Interviewer: The target is an FMN-binding domain-containing protein from the FCB group.

Its sequence is: MTLALAVLLLTAQNPAAPPAKLVASIARLFGPGTRVDTLRVDTASVLRVSRADSLLGFAAVGNVLGKDQPITFLVAIDPADRLKDVDILVYREPYGGEVAYEPWRRQFRGKSAGDSLRVGKEIRSISGATISVHAVTRGVRRMLSDLTAWHQSGAIR

The starting nanobody, numbered sequentially along its chain, is: EVQLVESGGGLVQTGGSLRLSCTASGSTFIFLDMGWYRQVPGTQYELVAGIDLLGSTKYEDSVKGRFTISRDNAKNTLYLQMNSLKPEDTGMYYCAGIPGFRGPKSWGQGTQVTVSS

Predicted structure:
């Protein structure tokens, strides 16, 4: 049993499985029992999230340069093109990781492409994380604008 | 920012097999959509096979059933298993990754595949 269990665990791993943090973020934001499909639009990959053929929203994985390393993050919107959340999937530097904290990220919830989404206006900075705050905020603003435009034009549906 | 290095090309007879590998440096591999492209002499680059970050695959019609794309996220490695090779498969094969939203594709240096009659 013990040895067979170890062998089964090794053979059950799926090396092409989606990143665990991405799966967890989608489940947290959209709930269980969702289907996720990849849509290609322009040069981007957009994740379409649905349940029982009803659209729950869209998500996309972005990267922005922090000080020296990329910050990998997720933007999720609802069917009305409002931000559901921004989630930090990978942070690679010793400082500035506070952008992953829920109190800072919650500032994005409910925002739309019509909002300014600028540090010092709608989005508060974090002392000691200024570079990362600006980078993520700019990346979110750009991705929200593109997702909204594609959804409104019918390029994603 | 992601660096891609291909290997596994070579000379093979018609009907033979090759396995191409592409190893990524950097920590973004598991979040990339990945693909194999080829340039047949005198032609444009064409997508041969793609695999997205969810593991879903697609293939050019001329290689369906013969080629298999796969990824090993723990090893930061993309593979192309090429079976039943034909002379028209001869070309330079490139690994490519899309490093995020609207980002430019990252390209490897290419590996030559030559299929003799």
């Amino acid at each position: 049993m013990t040895l067979a269990l170890a062998v089964l665990l090794l053979t059950a791993q799926n090396p092409a499985a989606p990143p665990a943090k991405l799966v967890a973020s989608i489940a947290r934001l959209f709930g269980p029992g969702t289907r996720v499909d990849t849509l290609r639009v322009d040069t981007a990959s957009v994740l379409r999230v649905s349940r029982a053929d009803s659209l729950l929203g869209f998500a996309a994985v972005g990267n922005v340069l922090g000080k020296d390393q990329p910050i990998t993050f997720l933007v999720a919107i609802d069917p009305a093109d409002r931000l559901k959340d921004v989630d930090i999937l990978v942070y690679r530097e010793p400082y500035g990781g506070e952008v992953a904290y829920e109190p800072w990220r919650r500032q994005f919830r409910g925002k739309s492409a019509g909002d300014s989404l600028r540090v010092g206006k709608e989005i508060r900075s974090i002392s000691g994380a200024t570079i990362s705050v600006h980078a993520v905020t700019r990346g979110v603003r750009r991705m929200l604008s593109d997702l909204t435009a594609w959804h409104q034009s019918g390029a994603i549906r | 920012e992601v660096q891609l290095v291909e290997s596994g090309g070579g000379l093979v007879q018609t009907g033979g097999s090759l396995r191409l590998s592409c190893t990524a440096s950097g920590s973004t591999f598991i979040f990339l959509d990945m693909g194999w492209y080829r340039q047949v002499p005198g032609t444009q680059y064409e997508l041969v096979a793609g695999i997205d970050l969810l593991g879903s695959t697609k293939y050019e019609d001329s290689v369906k059933g013969r080629f298999t794309i796969s990824r090993d996220n723990a090893k930061n490695t993309l593979y192309l298993q090429m079976n039943s090779l034909k002379p028209e498969d001869t070309g330079m094969y490139y690994c490519a990754g899309i490093p995020g939203f609207r980002g430019p594709k990252s390209w490897g240096q290419g590996t030559q595949v030559t299929v003799s009659s």

All structures and binding changes here come from computation, and none has been observed experimentally.

How does the first mutant, Ile30Val with Leu53Asn, fare?

Designer: It is predicted to destabilize the complex severely. Originally, Ile30 in CDR1 rests on the target's Pro19, while Leu53 in CDR2 grazes its Pro18, Pro19, Leu22 and Val61. The mutant has no reliable binding mode. A polar asparagine may suit that greasy patch poorly, though the two mutations aren't separated.

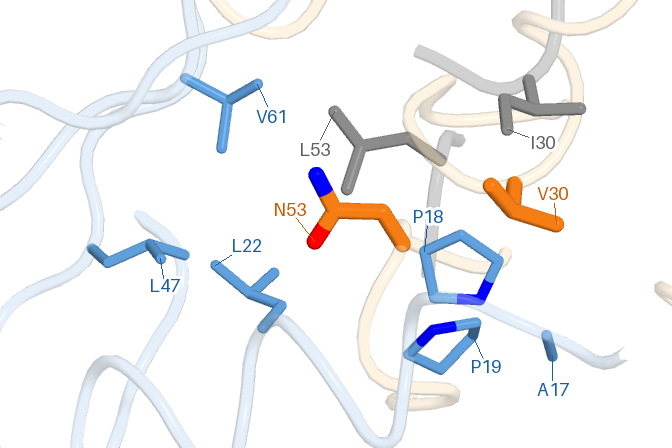
Leu53Asn and Ile30Val near the target's Pro18, Pro19, Leu22 and Val61, with old side chains gray, new ones orange and target residues blue. These views use one predicted model apiece and draw its polar contacts as dashes; the discussion ignores those that don't recur across predictions.

Interviewer: What about Gly55Phe with Arg102Phe?

Designer: Predicted stability is essentially unchanged, so the starting design remains the incumbent. In CDR2, Phe55 covers the target's Ala16, Ala17 and Pro18, where glycine only brushed Ala16. In CDR3, residue 102 trades a salt bridge to the target's Asp146 for packing against Asn63, Val64, Gly139, Arg142 and Met143. The binder's framework residues Arg71 and Asp72 lose their contacts, so gains and losses may cancel.

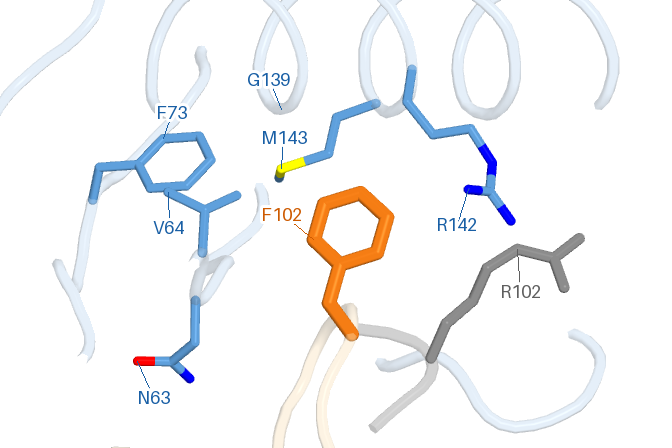
Arg102Phe by the target's Asn63, Val64, Arg142 and Met143, with the old binder overlaid on the new pose.

Interviewer: And Ile98Val with Gly103Arg, both in CDR3?

Designer: A large destabilization is predicted. Ile98 only skims the target's Arg40 and Thr43, and Gly103 has no lasting contact, yet the mutant cannot be placed with confidence. The contacts don't explain this; perhaps the loop needs glycine's flexibility.

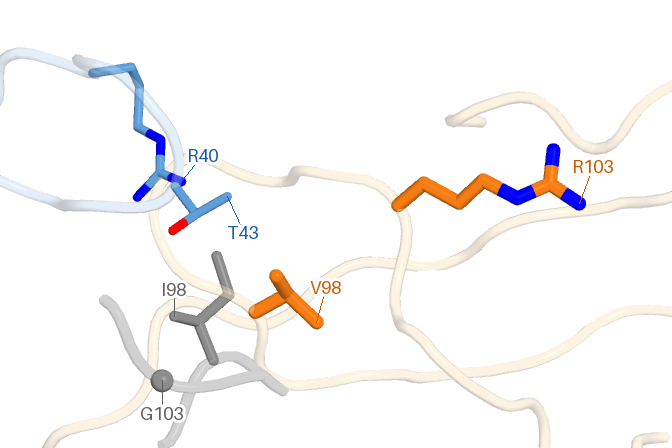
Ile98Val and Gly103Arg overlaid on the incumbent's pose, with the target's Arg40 and Thr43.

Interviewer: What happens with Phe31Leu and Arg102Lys?

Designer: They are predicted to destabilize the complex greatly, leaving its arrangement uncertain. The incumbent's Phe31, in CDR1, sits against the target's Pro19, Val61, Thr72, Leu89 and Val90, a broad patch that leucine may underfill. Lysine keeps the charge at 102 but might pair differently with the target's Asp146.

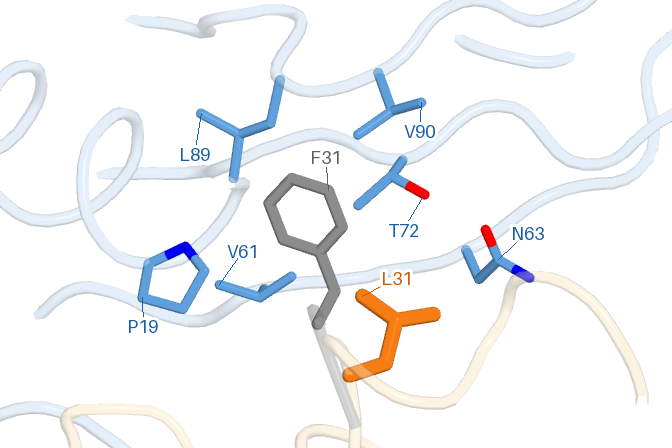
Phe31Leu among the target's Pro19, Val61, Thr72, Leu89 and Val90.

Interviewer: How about Gly100Arg with Phe101Tyr in CDR3?

Designer: This pair is predicted to be strongly destabilizing, and no dependable pose emerges. Gly100 lies just against the target's Val61, where arginine may lack room. Phe101 nestles among the target's Ala44, Ala60, Met143, Asp146, Leu147 and Trp150, so tyrosine brings a hydroxyl to a mostly nonpolar pocket. Either could contribute.

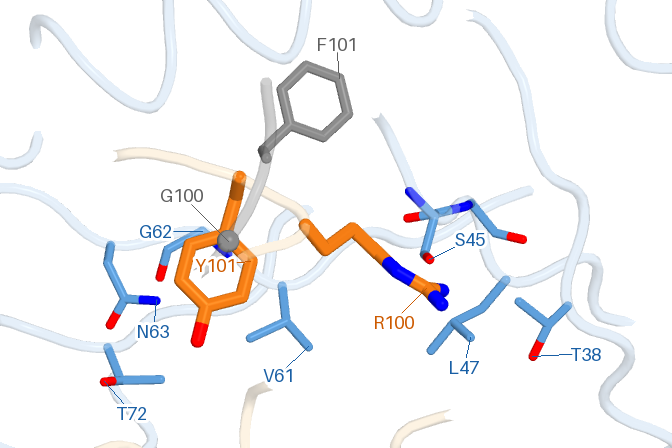
Gly100Arg and Phe101Tyr overlaid on the incumbent's pose, near the target's Ser45, Val46, Val61 and Gly62.

Interviewer: Suppose Gly100Arg is paired with Leu54Phe instead?

Designer: Again the prediction is a much less stable complex, without a settled pose. Leu54 in CDR2 fits against the target's Pro18, Val36 and Leu47, and a rigid ring may be awkward there. Sharing Gly100Arg with the previous mutant puts arginine under suspicion, without proving it responsible.

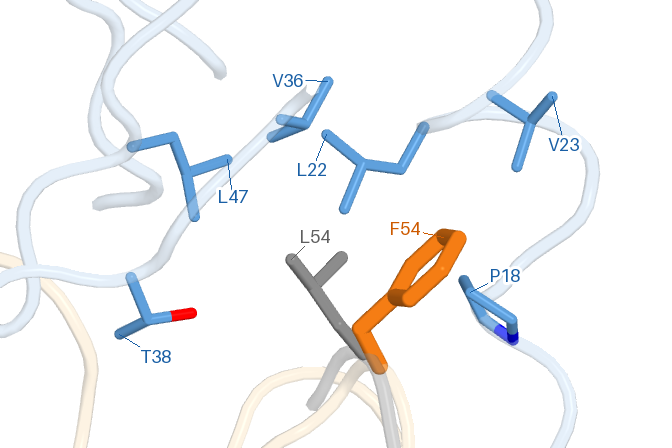
Leu54Phe overlaid on the incumbent's pose, beside the target's Pro18, Val36 and Leu47.

Interviewer: What do Asp52Glu and Phe101Leu do?

Designer: They are predicted to destabilize the complex, and the new contacts are uncertain. Asp52 in CDR2 hydrogen-bonds to the target's Thr38, and lengthening it could alter that geometry. Leucine at 101 stays hydrophobic but offers less surface to the pocket by the target's Met143 and Trp150.

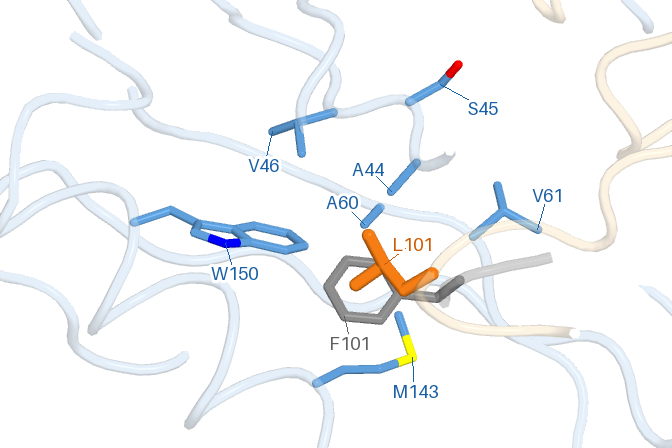
Phe101Leu by the target's Ala44, Ala60, Met143 and Trp150.

Interviewer: And Phe101Leu with Gly100Val?

Designer: Predicted stability falls steeply, with no trustworthy pose. Besides losing the ring at 101, the binder puts a branched side chain where glycine approaches the target's Val61. The drop exceeds that of the other Phe101Leu mutant, hinting that position 100 has little room.

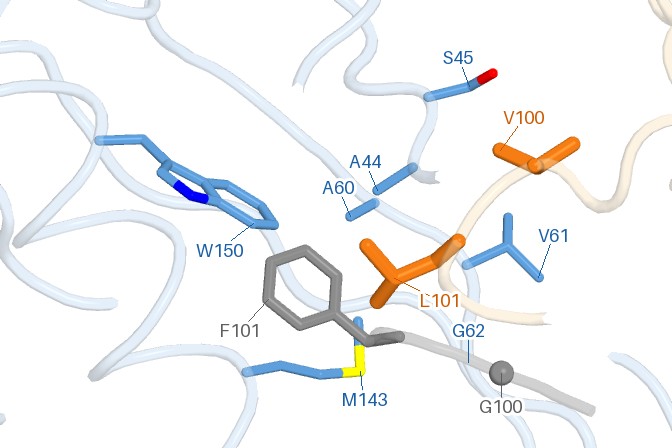
Gly100Val and Phe101Leu near the target's Ala60, Val61, Met143 and Trp150.

Interviewer: Where does Asp52Leu with Phe101Val land?

Designer: It is predicted to destabilize the complex. Leucine cannot make aspartate's hydrogen bond to the target's Thr38, and valine probably falls short of the pocket walls that Phe101 reaches. With no clear binding mode, their shares of the loss are unknown.

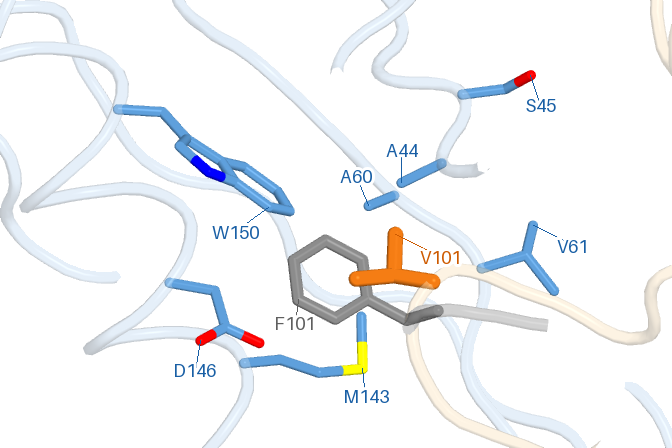
Phe101Val by the target's Ala44, Ala60, Met143 and Trp150.

Interviewer: What about Asp52Thr with Pro99Ser?

Designer: The complex is predicted to lose stability, and its pose is unresolved. Threonine removes the negative charge near the target's Thr38 and Arg40. Pro99 in CDR3 has no persistent contact, so any effect of serine might come from loosening the loop.

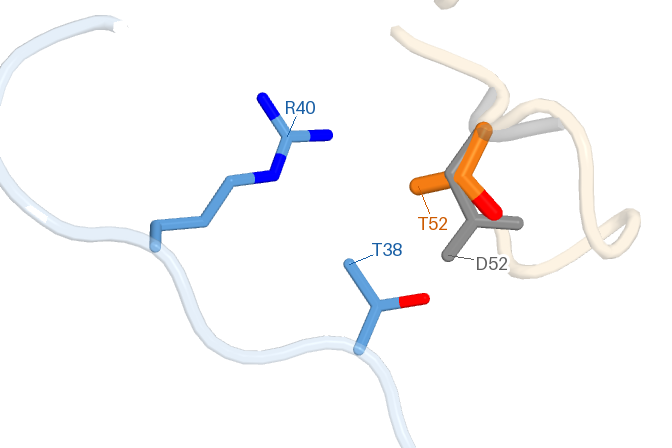
Asp52Thr beside the target's Thr38 and Arg40.

Interviewer: And Pro99Glu with Gly103Leu?

Designer: These are predicted to destabilize the complex heavily. Neither original residue touches the target consistently, and the mutant's placement is unreliable, so contacts offer no explanation. Replacing both a proline and a glycine could reshape CDR3.

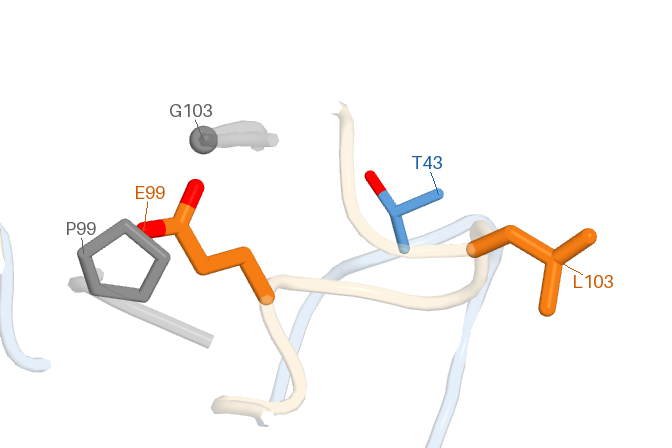
Pro99Glu and Gly103Leu overlaid on the incumbent's pose, with the target's Thr43.

Interviewer: How does Phe31Gln with Lys58Glu fare?

Designer: A major loss of stability is predicted, with no credible pose. Lys58 in CDR2 has no regular target partner. The likelier cause is polar glutamine replacing the ring that covers the target's Pro19, Val61, Leu89 and Val90, though the charge reversal could matter too.

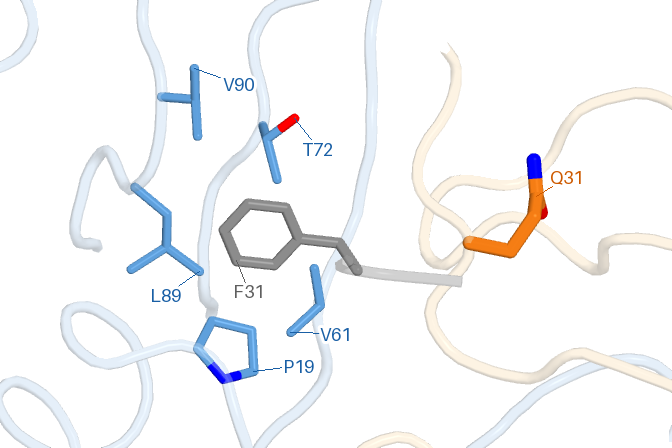
Phe31Gln overlaid on the incumbent's pose, among the target's Pro19, Val61, Leu89 and Val90.

Interviewer: What comes of Ile30Val with Pro99Phe?

Designer: The pair is predicted to stabilize the complex and becomes the incumbent. Val30 keeps isoleucine's contact with the target's Pro19, while Phe99 reaches its Val61, Gly62 and Asn63, which proline never steadily engaged. That added surface plausibly drives the gain. The binder's Leu53 also settles on the target's Leu22, although Ser27 loses a backbone hydrogen bond to the target's Arg92. Since Val30 is tolerated here, Leu53Asn looks more suspect in the first mutant.

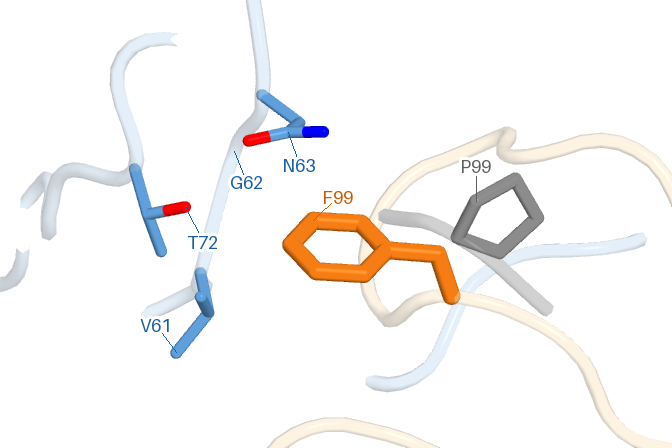
Pro99Phe by the target's Val61, Gly62 and Asn63.

Interviewer: From there, what about Val30Thr with Arg102Ala?

Designer: They are predicted to destabilize the complex sharply, and no firm pose remains. In this incumbent, Arg102 forms salt bridges with the target's Asp42 and Asp146 and leans on Trp150. Alanine can neither pair with those charges nor offer substitute packing, as phenylalanine did. Threonine also brings polarity to the contact with the target's Pro19.

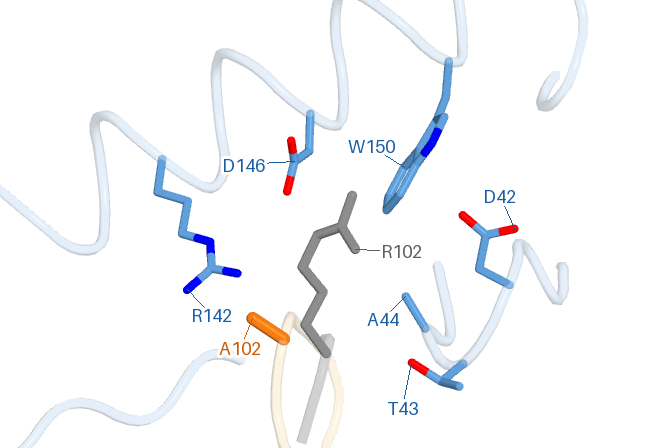
Arg102Ala near the target's Asp42, Asp146 and Trp150.

Interviewer: And Thr28His with Leu54Pro?

Designer: The predicted destabilization is large. His28 in CDR1 makes a backbone hydrogen bond to the target's Arg92, which threonine scarcely reached. But Pro54 keeps only the target's Val36, giving up Pro18 and Leu47, and the pose shifts. The binder's Val30 and Phe31 leave the target's Pro19 as Leu53 and Asn73 move onto it. The binder's Leu32 gains a contact and Ser27 loses its hydrogen bond. Short, rigid proline may be what unseats the interface.

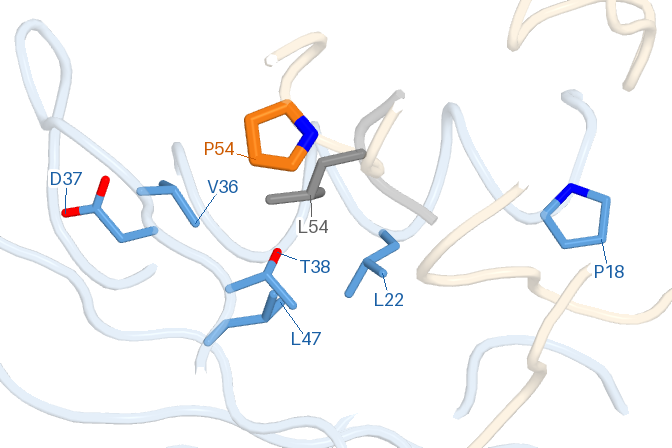
Leu54Pro by the target's Pro18, Val36 and Leu47.

Interviewer: What happens with Asp52Trp and Leu54Met?

Designer: Together they are predicted to stabilize the complex, and both are carried forward. Trp52 replaces the hydrogen bond to the target's Thr38 with packing on Thr38 and Arg40; its broad ring may supply surface that glutamate, leucine and threonine lacked. Flexible Met54 retains leucine's partners and adds the target's Leu22.

Elsewhere, the binder's Leu53 gains the target's Pro19 and Val61, and Phe99 forms a backbone hydrogen bond to the target's Asn63. In exchange, the binder's Phe31 and Phe99 release Val61, and Ser27 lets go of the target's Arg92. Neither mutation can be credited alone.

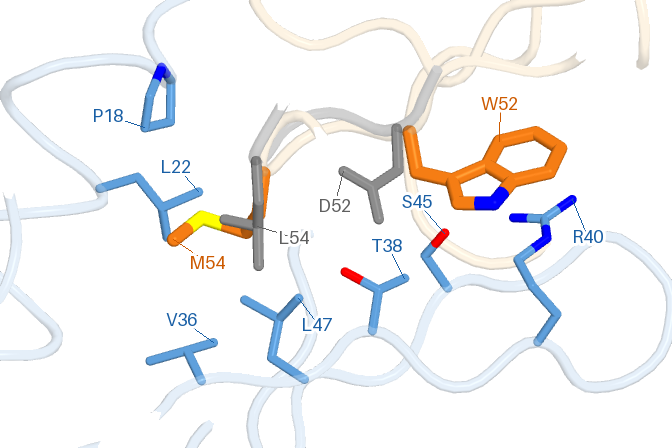
Asp52Trp and Leu54Met by the target's Leu22, Val36, Thr38, Arg40 and Leu47.

Interviewer: How about Thr28Asp with Phe31Trp?

Designer: A more stable complex is predicted, making this the new incumbent. Asp28 turns a glancing contact with the target's Arg92 into a salt bridge. Trp31 keeps the target's Pro19, Thr72, Leu89 and Val90 and extends to Leu22 and Val61. Complementary charge and fuller coverage could both help, and the larger ring fits the idea that leucine and glutamine underfill this patch.

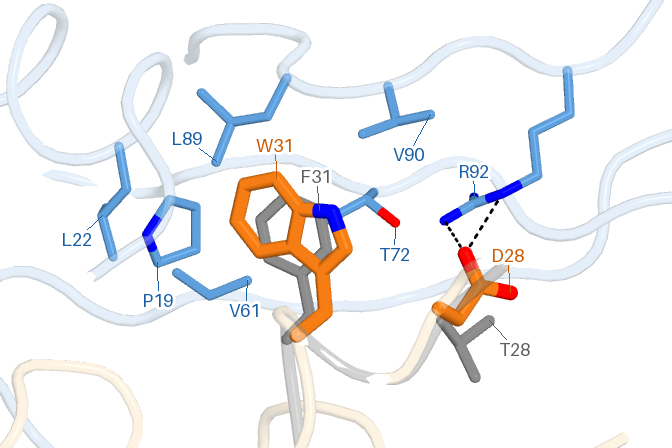
Thr28Asp and Phe31Trp with the target's Pro19, Leu22, Val61, Leu89 and Arg92.

Interviewer: And Val30Tyr with Phe101Tyr?

Designer: This mutant is predicted to destabilize the complex, so the incumbent stays. Tyr30 adds the target's Pro18 to its Pro19 contact. Tyr101 keeps the backbone hydrogen bond to the target's Val61 and gains a hydrogen bond to Asp146, but loses Ala60, while the binder's Arg102 comes off the target's Trp150. The hydroxyl may disturb the pocket more than its bond repays, though Tyr30 could share the blame.

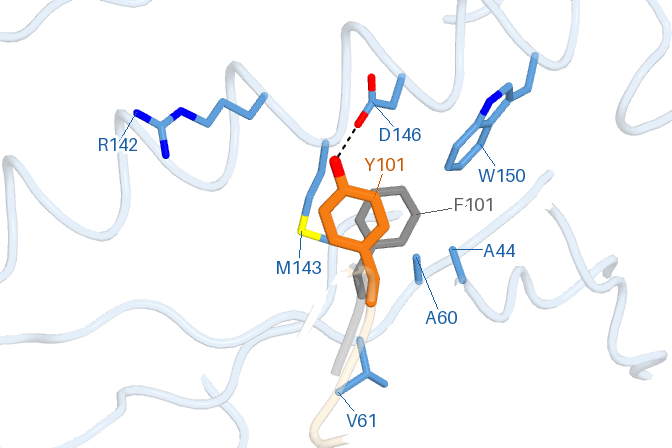
Phe101Tyr among the target's Ala60, Val61, Met143, Asp146 and Trp150.

Interviewer: Which design comes out best overall?

Designer: The one carrying Thr28Asp, Ile30Val, Phe31Trp, Asp52Trp, Leu54Met and Pro99Phe. It is predicted to form a far more stable complex than the starting design, with a confidently modelled interface.

Its sequence is: EVQLVESGGGLVQTGGSLRLSCTASGSDFVWLDMGWYRQVPGTQYELVAGIWLMGSTKYEDSVKGRFTISRDNAKNTLYLQMNSLKPEDTGMYYCAGIFGFRGPKSWGQGTQVTVSS

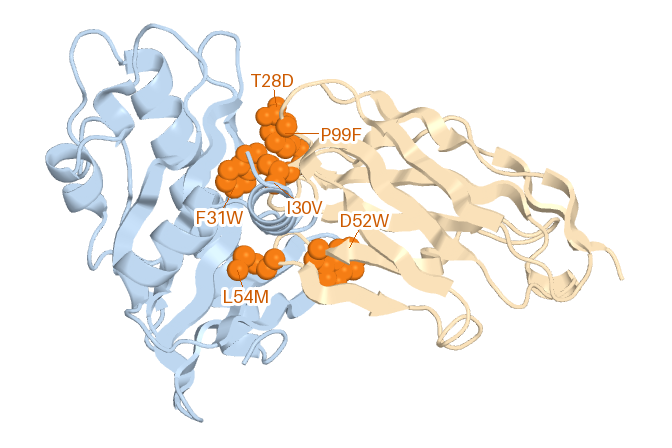
The whole final complex, with the target pale blue, the binder pale orange and side chains that differ from the start as orange spheres.

Interviewer: What does this target want from a binder?

Designer: The predictions favor broad hydrophobic coverage. The binder's Trp31, Leu53 and Met54, helped by Val30, cover the surface around the target's Pro19, Leu22, Leu47 and Val61. Trp52 lies on the target's Thr38 and Arg40, Phe99 on its Asn63 and Pro70, and Phe101 in the pocket by its Met143 and Trp150.

Around this packing, they favor matched charges: the binder's Asp28, Asp33 and Arg102 pair with the target's Arg92, Arg40 and Asp146, respectively. The binder's framework residues 71 to 73 also hold the target's loop from Pro15 to Ala17.

They disfavor smaller side chains at binder positions 31 and 101, tyrosine at 101, polar ones at 30 and 53, proline or phenylalanine at 54, alanine at 102, and replacing Gly100 or Gly103. Because every mutation comes paired with another, these preferences remain inferences.